Engineer: An arginine on a helix of the target, the protein component of bacterial ribonuclease P, meets three parts of our nanobody: CDR1, CDR3 and the framework.

The target sequence is: MLPRSHRLNKKQDIEKVFRFGRSVYVGNLGLRLAPNKLPVSRFTVVVSLKVSKKAVERNRLKRRLREILRQEIMPAVKNGIDGLILTQKPLLELSFDELKQQTITLFKKARLI

The starting nanobody is: QVQLQESGGGLVQAGGSLRLSCAASGTIDSNSSSGWYRQAPGKERELVAGIIRSGTTEYADSVKGRFTISRDNAKNTVYLQMNSLKPEDTAVYYCAVLNFRYGGDIDFTEYWGQGTQVTVSS

Folding the sequences together gives this model.
């Protein structure tokens, strides 16, 4: 789980990033991002009903992505960014290592690490 | 069945004005985050103007000072006022509305209209 100060969780802040942010994609994993005015970067993982109607599957994907963020991304990520991690159904089929590698590649492509 | 309906497009001479409307129906709340996008032939779809729940707006640099996004919550409708139109504004214009599902999960769906053609002749 990300520390509280690194969680992007208010609807208004999420709407701003979604509508006005720029996008980067690697496979079925996306990152929508915009500058914030904070000394830290904040993230949220979005897994919609279009990805799975089963809460167990959605929660598993969220947990895996949050763990990858904590382990691989947060120690090195540039500060001052709000980001939405966007997901599509084929991600449910990936191994943890495949998901991790795609997430690292995504953040490098976004030039955040 | 029809979720977002654009109207107001058409042919206009350079320097003219058009007002696009996007009427939302069903469970879609246009007071949520809304945007107008455009796509010219052979080009990628781009955000033209957006408005979020708080009322904050943003515009593409190419339209700043000429276009205004607004909404009428009573009519569940989002508008794009387009003034001082130029031939490079020619495109299909799409509206999009971001609908949040309320609950324990952060979940949202973006709905899109069918598009309306705007053609600006020189």
């Amino acid at each position: 789980m990300l520390p509280r100060s690194h969680r992007l969780n208010k609807k208004q802040d999420i709407e701003k990033v979604f509508r006005f942010g720029r996008s980067v994609y690697v496979g079925n994993l996306g990152l929508r991002l915009a500058p914030n005015k904070l000394p830290v970067s904040r993230f949220t993982v979005v897994v919609s009903l279009k990805v799975s109607k089963k809460a167990v599957e959605r929660n598993r994907l969220k947990r895996r992505l949050r763990e990858i963020l904590r382990q691989e991304i947060m120690p090195a990520v540039k500060n001052g960014i709000d980001g939405l991690i966007l997901t599509q159904k084929p991600l449910l089929e990936l191994s943890f290592d495949e998901l991790k590698q795609q997430t690292i590649t995504l953040f490098k492509k976004a030039r955040l690490i | 069945q029809v979720q977002l309906q654009e109207s107001g497009g058409g042919l206009v001479q350079a320097g003219g004005s058009l007002r696009l409307s996007c009427a939302a129906s069903g469970t879609i709340d246009s007071n949520s985050s809304s945007g107008w996008y455009r796509q010219a032939p052979g080009k990628e779809r781009e955000l033209v103007a957006g408005i979020i729940r708080s009322g904050t707006t943003e515009y593409a640099d190419s339209v700043k000072g000429r276009f205004t996004i607004s909404r009428d919550n009573a009519k569940n409708t989002v508008y794009l006022q387009m003034n001082s139109l130029k031939p490079e504004d020619t495109a299909v214009y799409y509206c999009a509305v971001l609908n949040f599902r309320y609950g324990g999960d952060i979940d949202f769906t973006e709905y899109w209209g069918q598009g309306t053609q705007v053609t600006v002749s020189s």

Analyst: That is target R19, numbering sequentially along each chain rather than by an antibody scheme. All structures and outcomes here are computed, and would take experiments to confirm.

Engineer: Each trial changes the nanobody template, our best design so far. Do S34T, S54L and E110K leave binding intact?

Analyst: No, predicted binding is badly impaired. In CDR3, E110 lies against target F18 and forms a salt bridge with R19, whereas the other two positions only graze the target. Lysine would plausibly repel R19, but the variant has no reliable pose to inspect.

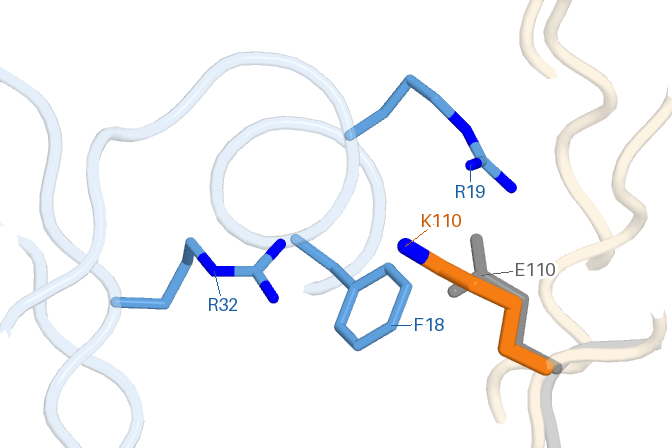
E110K near target F18 and R19, overlaid on the template's pose, with the old side chain gray, the new one orange and target residues blue. In every panel, a dashed line is a polar contact in that particular model; some don't hold up in repeat predictions, and the text doesn't count them.

Engineer: Rank S34T, S54G and D107E against the template.

Analyst: The template is predicted to bind more strongly. E107 reaches beyond target S48 to hydrogen-bond with the L49 backbone. However, positions 34 and 54 make no lasting contact, and binder S33 loses its backbone hydrogen bond to R19, which may outweigh that gain.

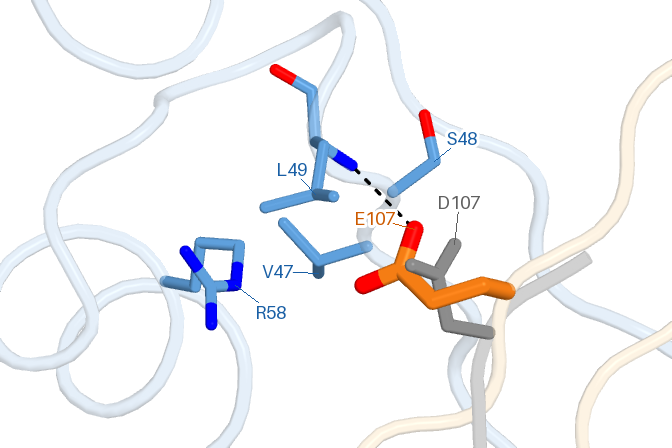
D107E beside target S48 and L49.

Engineer: Do I52T, Y102F and F108L make a better or a worse binder?

Analyst: A worse one, as modelled, with a shifted pose. Positions 102 and 108 keep their partners, but CDR2's I52 covers target E15, K16 and F20, and threonine gives that up. The smaller, more polar side chain probably suits this patch poorly.

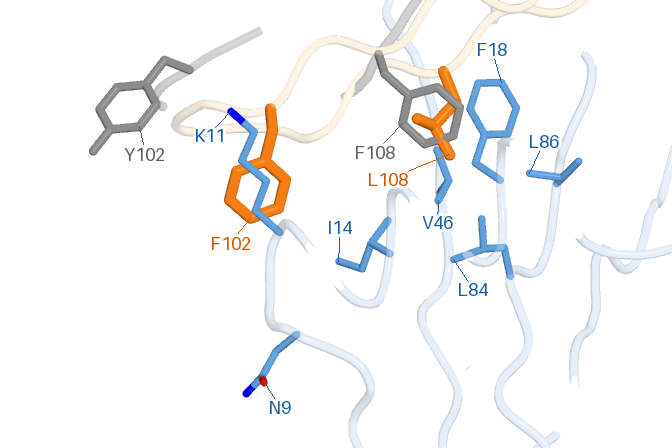
F108L and Y102F with target K11, F18 and V46.

Engineer: Classify L98F, F100K and T109Y as affinity-enhancing, affinity-reducing or neutral.

Analyst: Affinity-reducing, by prediction. The pose shifts, position 98 leaves target F18 for R32, and position 100 leaves I14 and E15 for F18. Position 109 stays peripheral. Added bulk and charge may disrupt CDR3's hydrophobic fit.

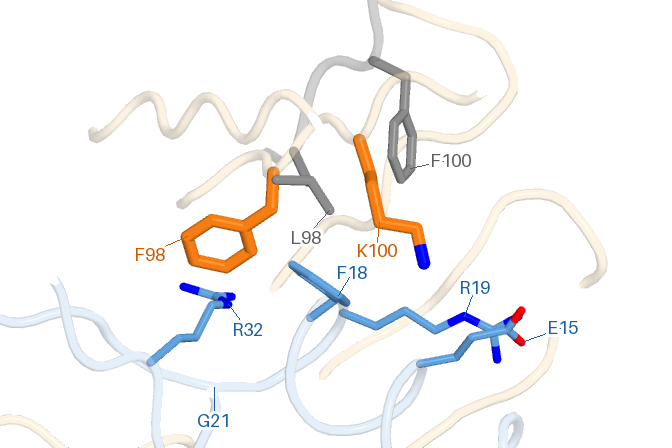
F100K and L98F near target F18 and R32, with the old binder overlaid on the new pose.

Engineer: Does binding survive S34T, R53S and Y102H?

Analyst: Yes, it is predicted to improve, so this becomes the template. Serine 53 replaces a salt bridge to target E15 with a hydrogen bond and keeps the backbone bond. H102 lets go of target K11, which pairs with binder D29, while T34 still only brushes R19. Shedding a positive charge may suit this basic surface, though no substitution is tested alone.

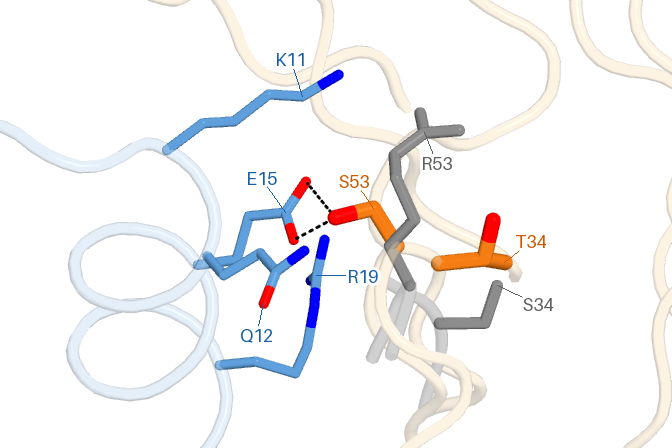
R53S and S34T with target E15 and R19.

Engineer: Which binds more strongly, the template or a variant with A96P, L98I and F100L?

Analyst: The template, by a wide predicted margin. Positions 98 and 100 both lose target E15, and binder E110 loses its salt bridge to R19. P96 hardly reaches the target, but proline may distort the base of CDR3.

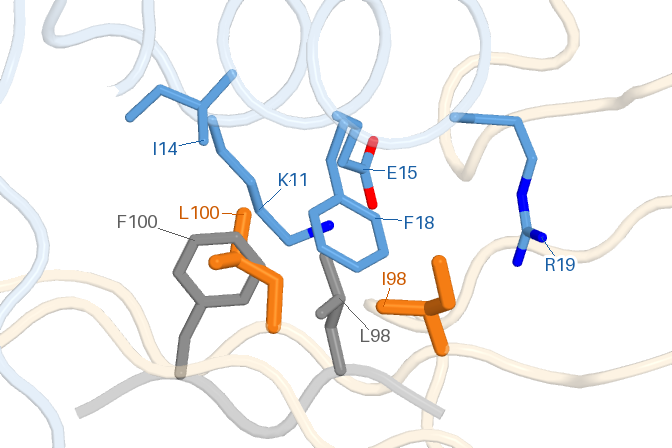
F100L and L98I with target I14, E15 and F18.

Engineer: Is the binder better or worse with A96N, F108Y and E110W?

Analyst: Better in the prediction, and all three carry forward. N96 hydrogen-bonds to target R19, which alanine barely reaches. Y108 keeps target F18 and V46 and adds a backbone bond to K50. W110 gives up glutamate's salt bridge and lies against F18 and R19, so aromatic packing and a neutral hydrogen bond appear able to replace that charge pair.

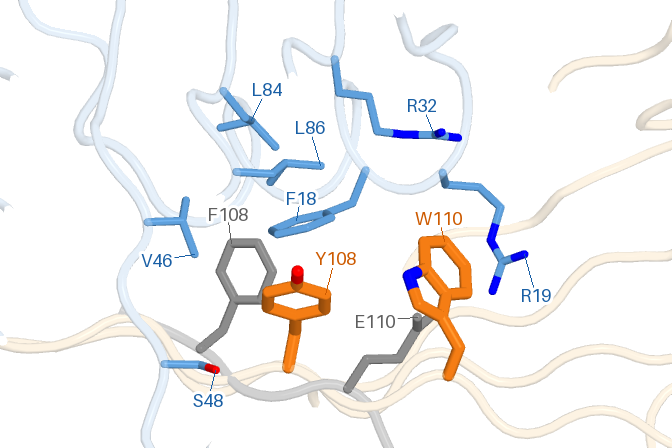
F108Y and E110W with target F18, R19 and V46.

Engineer: How would you classify V97Y, L98S and H102W?

Analyst: Strongly affinity-reducing, as computed. W102 spreads over target K10, K11 and I14 but drops the hydrogen bond that histidine now makes to the N9 backbone. Serine 98 loses target F18, probably leaving a hydrophobic gap, and Y97 gains nothing at the interface.

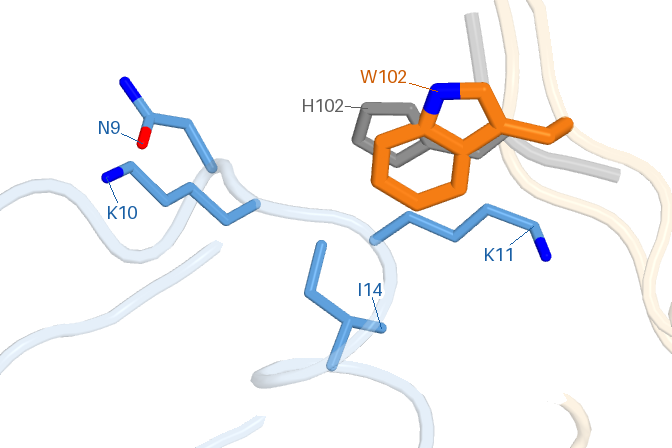
H102W with target N9, K10, K11 and I14.

Engineer: Do S33P, F100G and D105R leave binding intact?

Analyst: No, the predicted loss is large. Proline in CDR1 lacks serine's hydroxyl for bonding to target R19, and glycine removes the packing against K11, I14, E15 and F18. Arginine 105 abolishes salt bridges to target R58 and K62. Any of these could hurt.

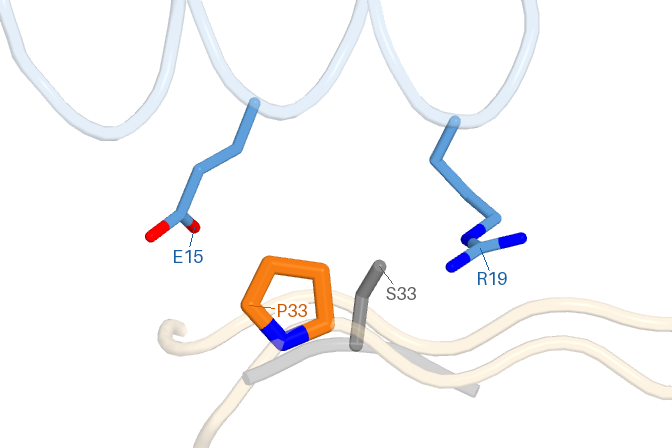
S33P beside target E15 and R19.

Engineer: Rank G35Q, I52H and T57R against the template.

Analyst: The template is predicted to be stronger. H52 trades the patch from target E15 to F20 for a hydrogen bond to the G21 backbone, and the shifted pose pulls binder S33 off R19. Q35 only skims the target, and R57 finds no steady partner. Again, a polar residue at 52 accompanies displacement.

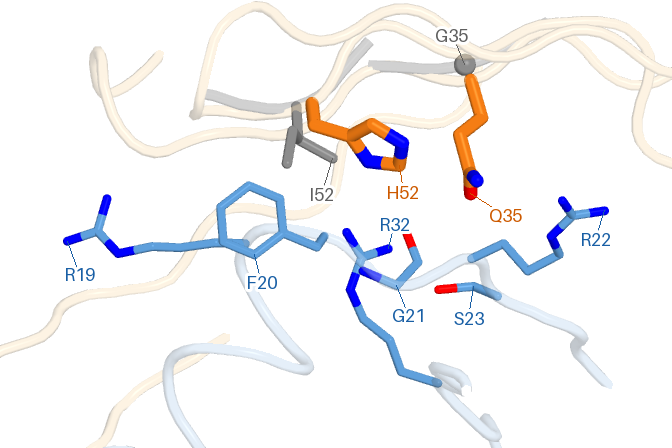
I52H and G35Q near target F20, G21 and R22, with the old binder overlaid on the new pose.

Engineer: Do E58V, V97D and D105Q give a better or a worse binder?

Analyst: A much worse one, by prediction. Binder V58 still touches target F20. Q105 hydrogen-bonds to target R58 and the V47 backbone, but both salt bridges go, so more contacts need not compensate for charge. D97 hardly meets the target and might instead disturb the nanobody's fold.

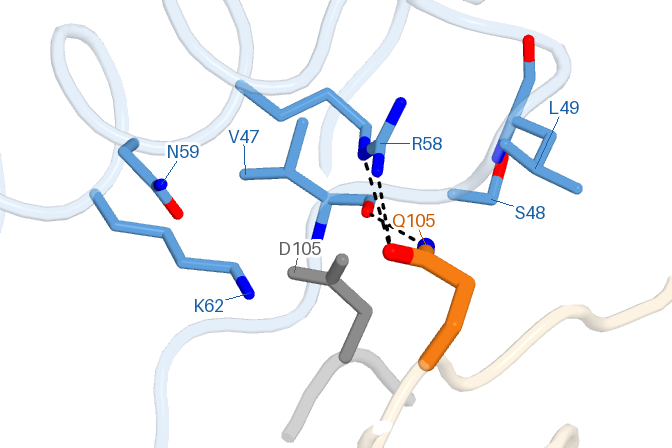
D105Q with target V47, R58 and K62.

Engineer: Classify T56I, F100L and D107E.

Analyst: Affinity-enhancing in the model, giving a new template. I56 packs on target Q12 and K16, where threonine makes little contact. L100 releases K11 and I14 but keeps E15 and F18, and the longer E107 reaches the L49 backbone. Those two also appear in losing variants, so their company seems to matter.

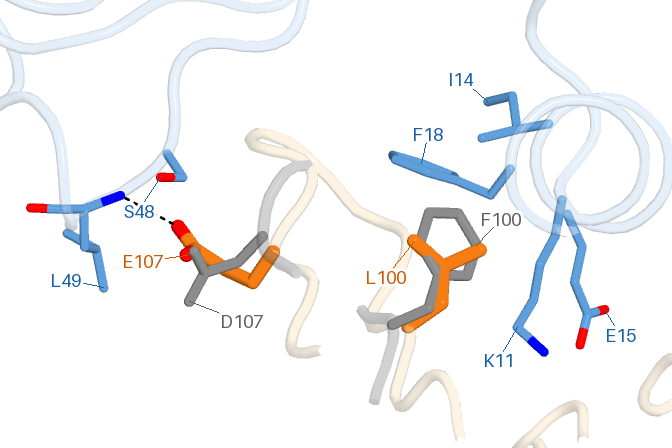
F100L and D107E with target E15, F18, S48 and L49.

Engineer: Does binding hold up with I51M, I56Q and N96D?

Analyst: No, it is predicted to weaken. Q56 swaps packing on target Q12 and K16 for a hydrogen bond to K16, and M51 stays marginal. D96 gains a salt bridge to R19, but framework Y37 loses its bond to that arginine, perhaps offsetting the gain.

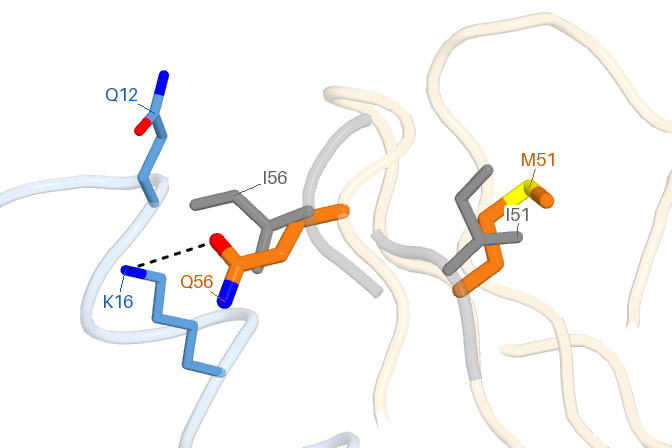
I56Q and I51M with target Q12 and K16.

Engineer: Which is stronger, the template or the variant with T34E, N96E and Y108Q?

Analyst: The template, as computed. E96 also pairs with target R19, and E34 stays on the fringe. Q108 keeps F18 but loses V46 and the bond to K50, suggesting that this hydrophobic spot prefers a ring.

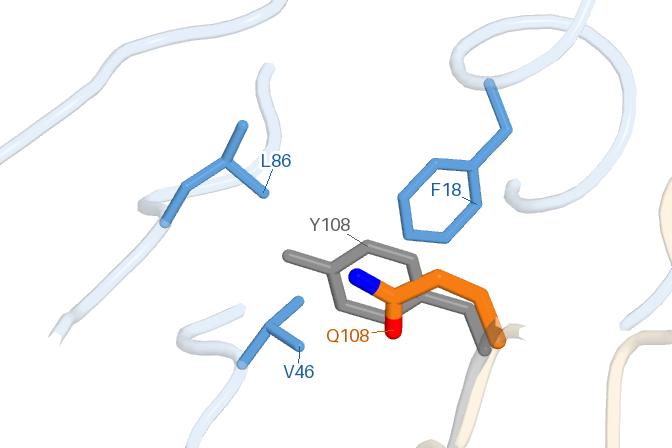
Y108Q with target F18, V46 and L86.

Engineer: Better or worse with N31W, N96E and L100R?

Analyst: Predicted to be worse, and the pose moves. E96 forms salt bridges with target R19 and R32, but W31 loses K11. R100 leaves E15 and F18 and sits close to K11, where like charges probably repel.

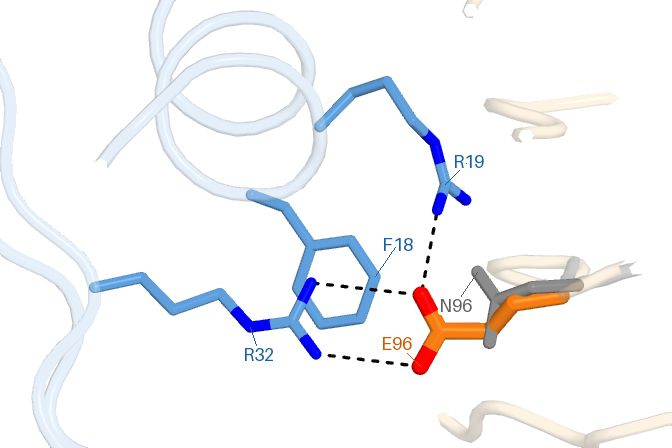
N96E with target F18, R19 and R32, with the old binder overlaid on the new pose.

Engineer: How do S33V, S53T and D105Y classify?

Analyst: As affinity-reducing, by prediction. T53 preserves the hydrogen bonds to target E15. V33 touches R19 without bonding to it, and Y105 forfeits the salt bridges to R58 and K62, so lost polar pairing is the likelier cause.

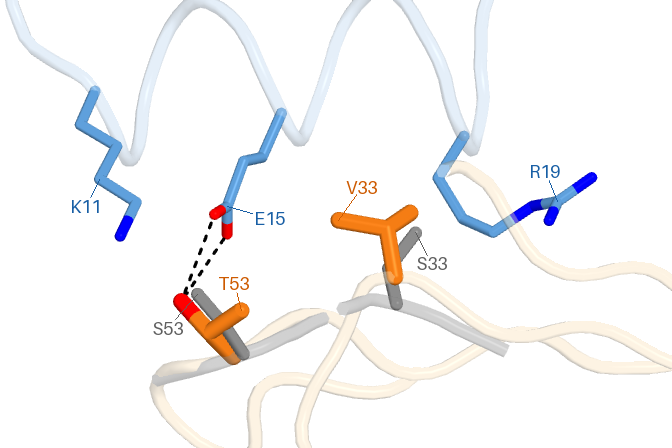
S53T and S33V with target E15 and R19.

Engineer: Do S33W, E58V and V97D leave binding intact?

Analyst: No, predicted binding falls sharply and the nanobody adopts a different pose. W33 lies on target R22, S23 and R32, perhaps too bulky for serine's place by E15 and R19. Binder V58 loses F20, and D97 has no stable contact.

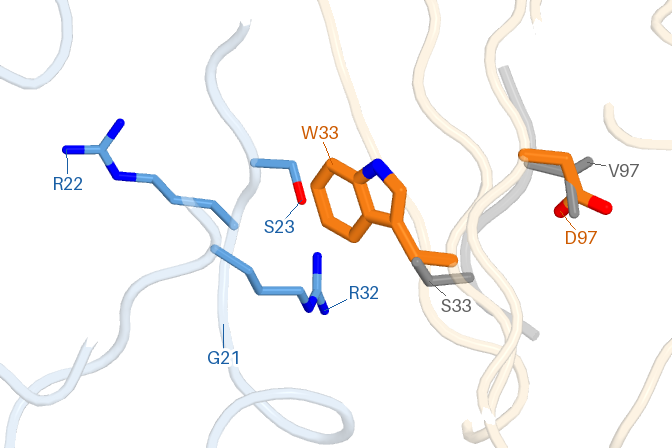
S33W and V97D near target R22, S23 and R32, with the old binder overlaid on the new pose.

Engineer: Which design is best overall?

Analyst: The template carrying S34T, R53S, T56I, A96N, F100L, Y102H, D107E, F108Y and E110W. It is predicted to bind far better than the start, with a confidently modelled interface.

Its sequence is: QVQLQESGGGLVQAGGSLRLSCAASGTIDSNSSTGWYRQAPGKERELVAGIISSGITEYADSVKGRFTISRDNAKNTVYLQMNSLKPEDTAVYYCNVLNLRHGGDIEYTWYWGQGTQVTVSS

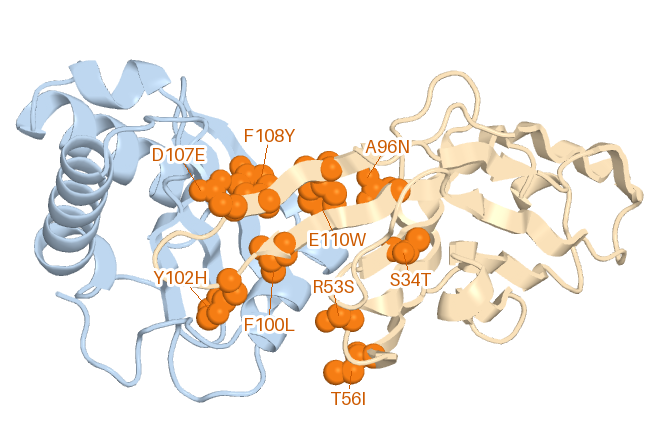
The final complex, with the target pale blue, the binder pale orange and side chains that differ from the start as orange spheres.

Engineer: What does this target want from a binder?

Analyst: The predictions favor neutral hydrogen-bonding partners for target R19, at binder S33, Y37 and N96, and a small hydroxyl side chain at 53 for target E15. They favor hydrophobic cover, with isoleucines 52 and 56 along the target helix and L98, L100, Y108 and W110 around target F18. Binder D105 supplies the negative charge for target R58 and K62, while H102 and E107 reach the target backbone at N9 and L49.

Because substitutions come in groups, the warnings are inferences. The predictions disfavor positive charge at 100, 105 or 110, polar residues at 52, acids in place of N96, and replacing S33, V97, L98 or D105.